Scientist: The target is bacterial coenzyme F420:L-glutamate ligase: MDFQELLKKRRSIRDFRNEEVPLPVLQEILRDTCLAPTAGNGQPCRFIVIRDRGLMKRLSDDSKKSLLADIARSPDSPLKKYEAALKDEGFNVFYNAPCLVLITGPKGIHSLEVDCALTAAYFMFSAVSRGLGTCWIALGAHIRNRELLAGIGVPESCRIVAPIVVGYPAGIPKASERHAPDIVKIV

The starting minibinder is: MSEEERREVLERINEMAFDALSKAEGSADGGSRAVMIAMYIQSGRRHADDLDELREILRELEAYL

Colleague: Every structure and effect on binding here is a computed estimate, presumably reasonable but not measured.

Scientist: What do the binder substitutions A34N, M36K, A38D and R45L do in the first round?

Colleague: The variant ranks far worse. Originally, these second-helix residues all meet the target: A34 touches R14, M36 lies against A84 and A85, A38 against R14 and Y95, and R45 forms a salt bridge with D15. The variant cannot be placed reliably. Charging two nonpolar contacts and removing a bridge may all hurt.

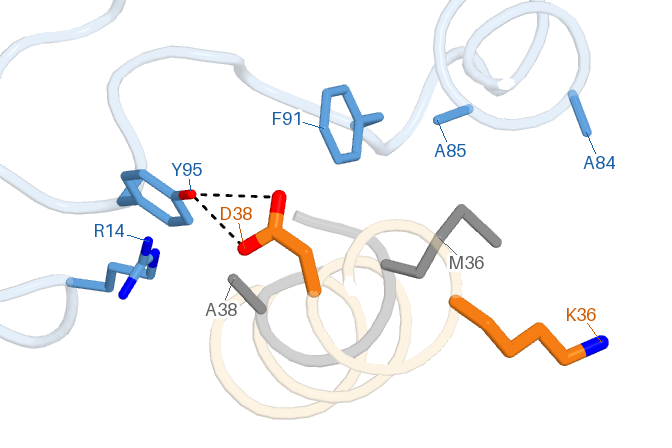
Binder substitutions A38D and M36K are shown near target R14, A84, A85 and Y95, with old side chains gray, new ones orange and target residues blue. Dashes in these pictures mark polar contacts in a single prediction; the text goes by what most predictions agree on, which may be fewer bonds.

Scientist: What about F18L, A34Y, M39I and I41G?

Colleague: Predicted affinity falls sharply, and the pose is again uncertain. In the starting design, first-helix F18 covers target G171, I172 and P173, M39 rests on target A85, D88 and F91, and I41 grazes target D15. Reshaping so much surface probably spoils the fit, but no single substitution can be blamed.

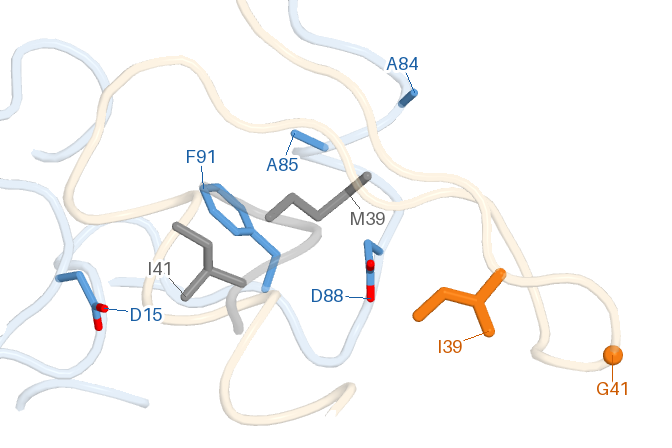
M39I and I41G are overlaid on the earlier pose beside target D15, A85, D88 and F91.

Scientist: And Q42M alone?

Colleague: It is a far poorer predicted binder, with no dependable pose. Q42, in the second helix, lies against target F91 and hydrogen-bonds to the backbone of target N92. Methionine has similar length but lacks the amide, suggesting that the polar tip matters.

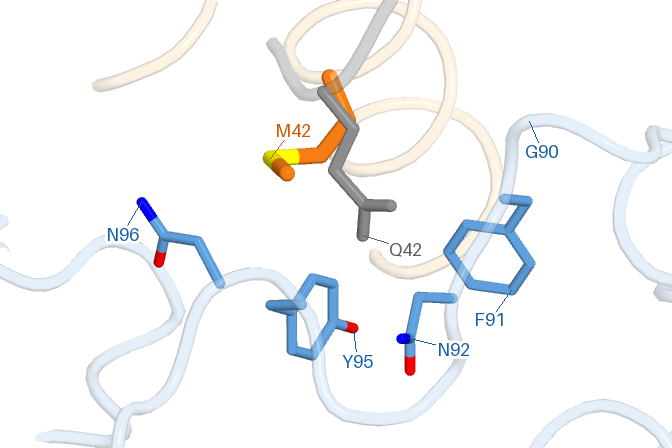
Q42M appears with target F91, N92 and Y95.

Scientist: How does A34S fare?

Colleague: It ranks better and becomes the working design. Serine sits against target R14, just as alanine does. A small polar group may suit that charged neighbour, though the contacts show no new interaction to explain the gain.

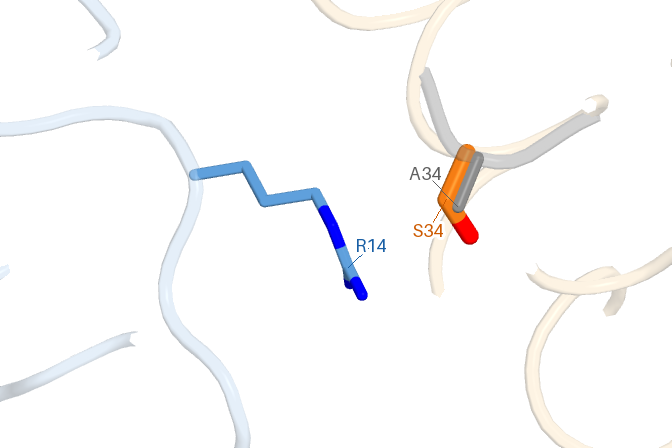
A34S is drawn beside target R14.

Scientist: With that in place, what does Q42E do?

Colleague: It greatly weakens predicted binding. Glutamine touches target F91 and N92 and bonds to the latter's backbone, whereas the glutamate variant has no trustworthy placement. Glutamate keeps the shape but adds a charge and cannot donate a hydrogen bond, and either difference could matter.

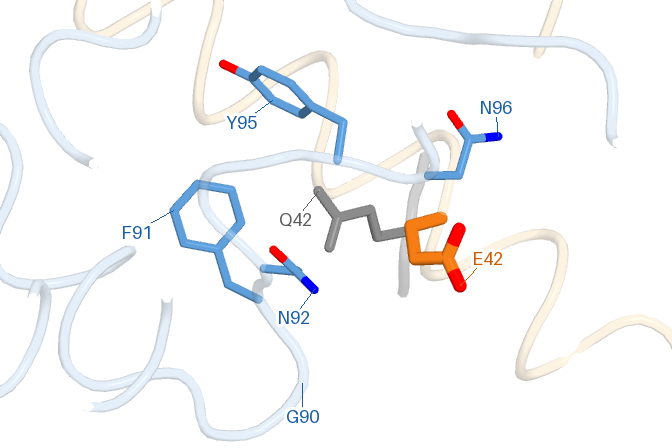
Q42E is shown among target G90, F91 and N92.

Scientist: What happens with G31D?

Colleague: Predicted affinity rises, so D31 is kept. Both residues only skim target Y82, and binder E25 loses a salt bridge with target R14, so the contacts don't explain it. Aspartate often stabilizes the beginning of a helix, which might apply here in the second helix.

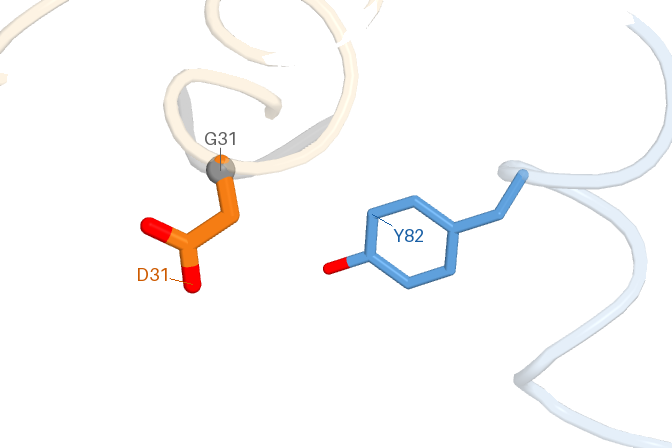
G31D appears next to target Y82.

Scientist: And N14R, in the first helix?

Colleague: That is far inferior by the score. Asparagine has no consistent target contact, while arginine gains a salt bridge with target D15 and a hydrogen bond to the backbone of target A170. Binder Q42 also gains contact with target Y95, but binder F18 loses target I172. The new bonds may come at the expense of nearby packing in this design.

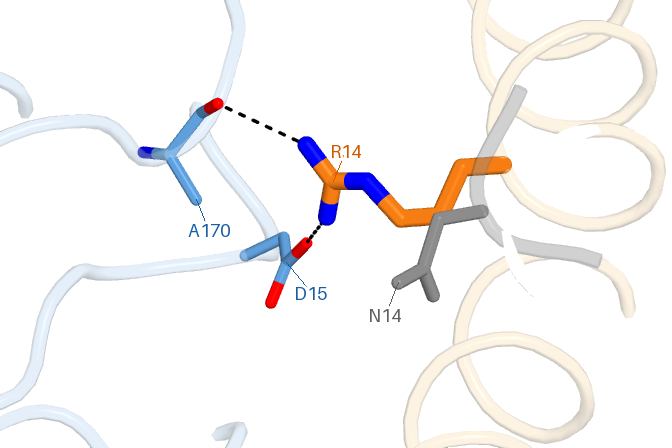
N14R is shown with target D15 and A170.

Scientist: What does the round with S34Y give?

Colleague: A much poorer predicted binder. Tyrosine still meets target R14, and binder E25 gains a hydrogen bond to target S176, but binder I41 loses its contact with target D15. The bulky ring may shift how the helix sits.

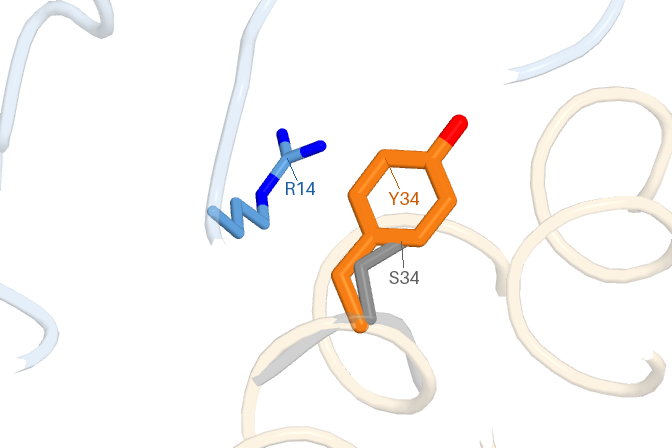
S34Y is drawn against target R14.

Scientist: How about S22F?

Colleague: It ranks far worse, and its placement is unclear. S22, in the first helix, nestles against target K174 and hydrogen-bonds to its backbone. Phenylalanine removes the hydroxyl and probably crowds that close approach.

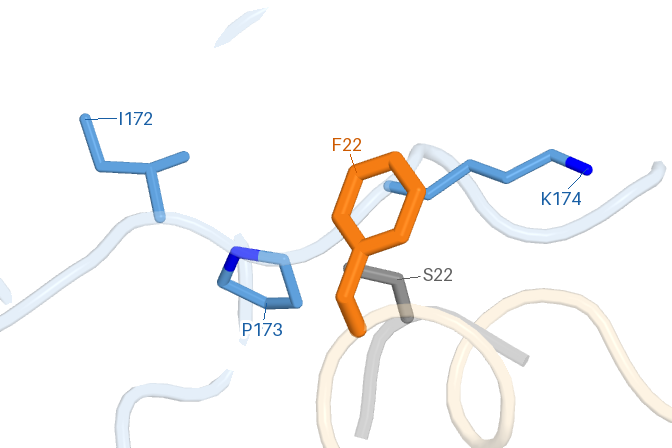
S22F appears alongside target I172, P173 and K174.

Scientist: And I41V?

Colleague: Predicted affinity falls. In the working design, isoleucine rests against target D15, which the shorter valine hardly reaches. Binder F18 also loses packing with target G171, as does binder Q42 with target N92. The extra carbon may help seat both helices.

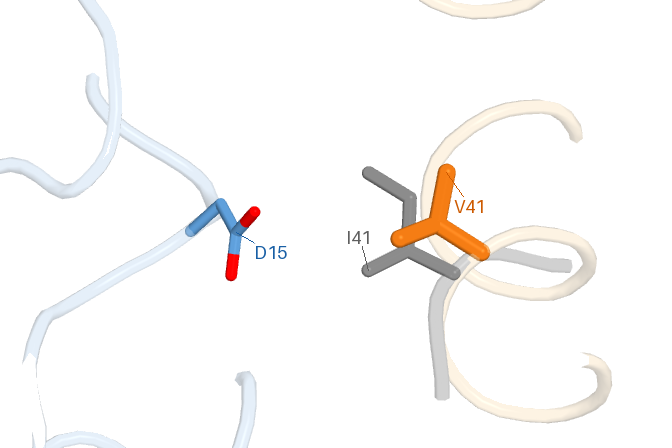
I41V is shown beside target D15.

Scientist: What does S32L do?

Colleague: It weakens predicted binding. Early in the second helix, either residue contacts target K81 and Y82. With leucine, binder E25 gains a hydrogen bond to target S176, but binder M36 comes away from target A84 and A85. Perhaps the larger side chain props the binder off this target helix.

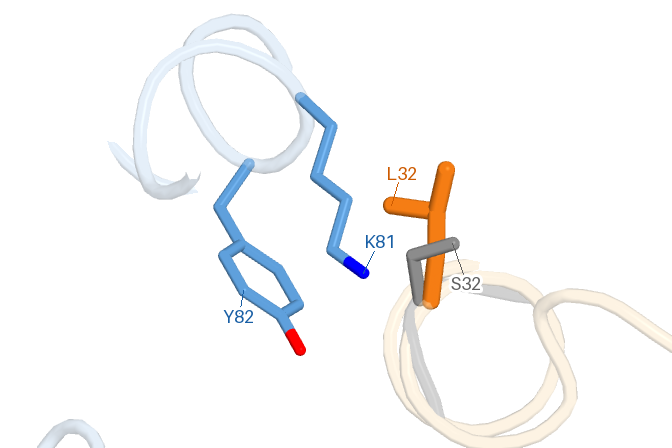
S32L is drawn with target K81 and Y82.

Scientist: What about L21F?

Colleague: It is superior by the score and joins the working design. From the first helix, leucine only brushes target R14, whereas phenylalanine lies against both R14 and target P173. Aromatic faces pair well with arginine and proline, which plausibly outweighs binder A38 losing its contact with target R14.

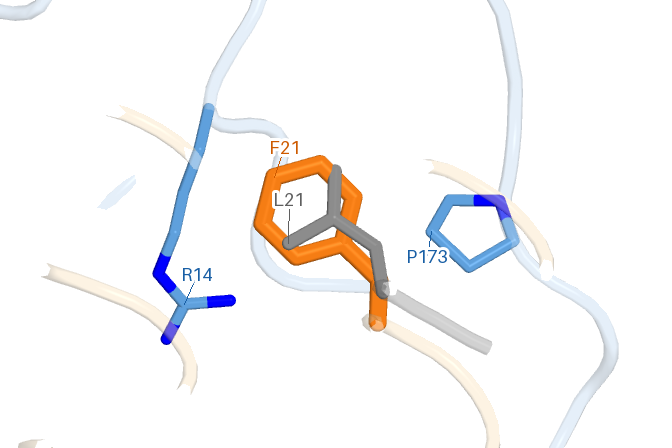
L21F appears with target R14 and P173.

Scientist: How do N14R, F18Q, I41L and S43R fare together?

Colleague: They rank better, and all four are carried forward. Binder R43 reaches target D88, where serine had no stable contact, and its positive charge should suit that acid. Binder L41 preserves the contact with target D15. Binder Q18 retains target G171 but gives up I172 and P173. The arginine at binder position 14 only grazes target D15, A170 and G171.

Since N14R alone ranks far worse in an earlier design, its effect may depend on its neighbours, or the others may offset it. This round cannot assign individual credit.

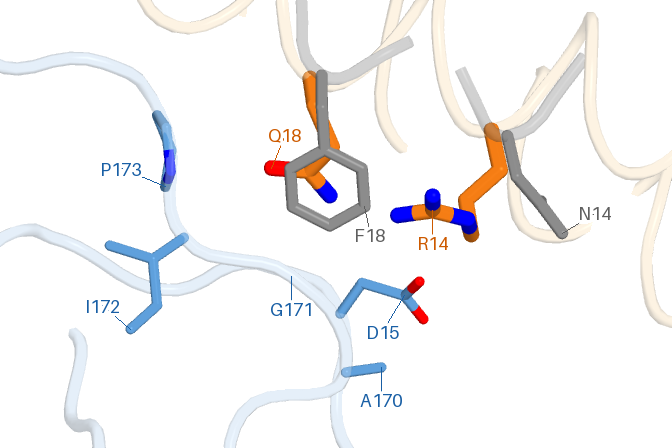
F18Q and N14R are shown near target D15, A170, G171, I172 and P173.

Scientist: From there, what does L41R do?

Colleague: Predicted affinity drops steeply. Arginine keeps leucine's contact with target D15 and adds a salt bridge to it. However, binder E25 loses the hydrogen bond to target S176 that the working design now has, and binder R43 leaves target D88. With binder R45 already paired with that same D15, another long cation may pull the interface out of position.

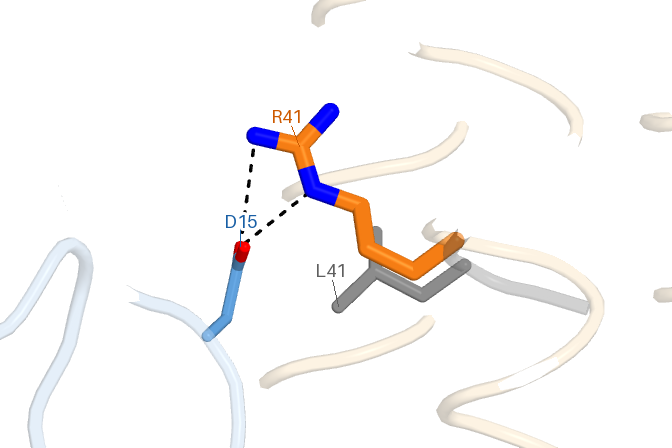
L41R is drawn next to target D15.

Scientist: And E25K, in the binder's loop?

Colleague: It ranks worse. Glutamate forms a salt bridge with target R11 and a hydrogen bond with target S176. Lysine merely rests against S176 and brings its positive charge near target R178, so attraction probably gives way to repulsion.

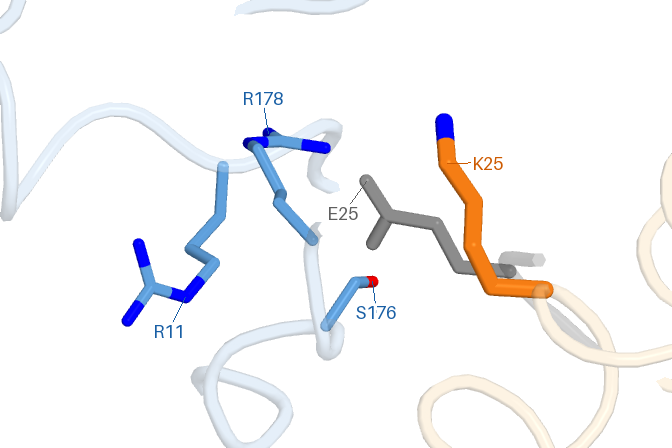
E25K appears among target R11, S176 and R178.

Scientist: What about Q42F?

Colleague: That makes a poorer predicted binder. The ring touches target F91 and Y95 but gives up glutamine's packing and backbone hydrogen bond at target N92. Binder Q18 also loses target G171. Aromatic contact apparently cannot replace what the amide provides.

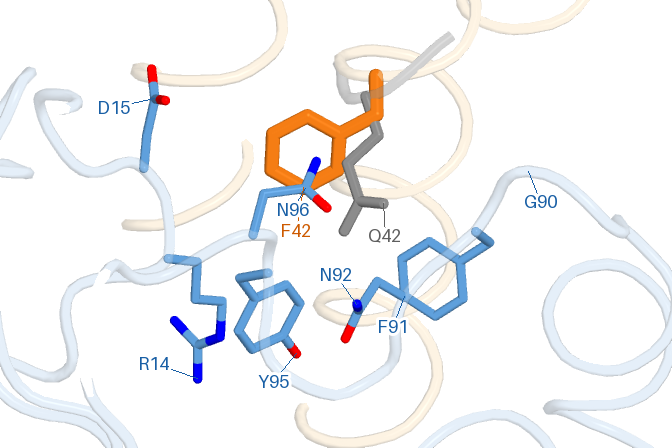
Q42F is shown with target F91, N92 and Y95.

Scientist: Which design is best overall?

Colleague: The one carrying N14R, F18Q, L21F, G31D, A34S, I41L and S43R. It ranks far better than the start, and its interface is predicted with confidence.

Its sequence is: MSEEERREVLERIREMAQDAFSKAEGSADGDSRSVMIAMYLQRGRRHADDLDELREILRELEAYL

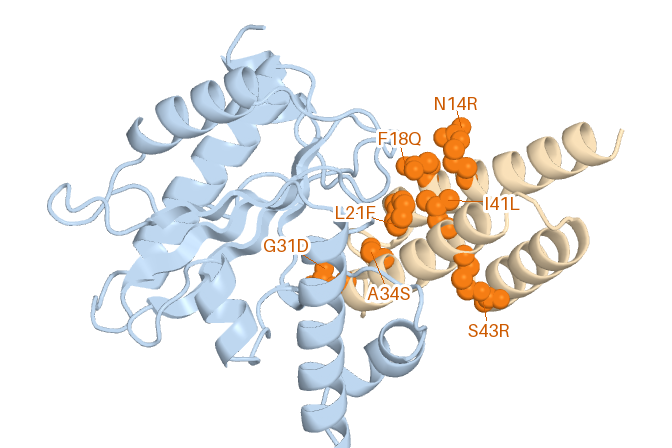
The final complex shows the target in pale blue and the binder in pale orange, with side chains that differ from the start as orange spheres.

Scientist: So what does this target want from a binder?

Colleague: The modelled interface rests on a nonpolar face of the second helix: V35 against target Y82, F91 and L139, M36 against target A84 and A85, A38 against target Y95, and M39 against target A85, D88 and F91. None is varied alone, so their ideal side chains remain open.

Around that face, the predictions favor two hydrogen bonds to the target backbone, from binder Q42 to N92 and from binder S22 to K174. They also favor an aromatic ring at binder position 21, small residues at 32 and 34, aspartate at 31, and isoleucine or leucine at 41. Charges are complementary: binder E25 and D29 pair with target R11 and K81, binder R45 with target D15, and binder R43 and R46 meet target D88.

The predictions disfavor bulk at binder positions 22, 32 and 34, charge reversal at 25, valine or arginine at 41, and methionine, glutamate or phenylalanine at 42. They also argue against adding a salt bridge to target D15 when it costs contacts elsewhere.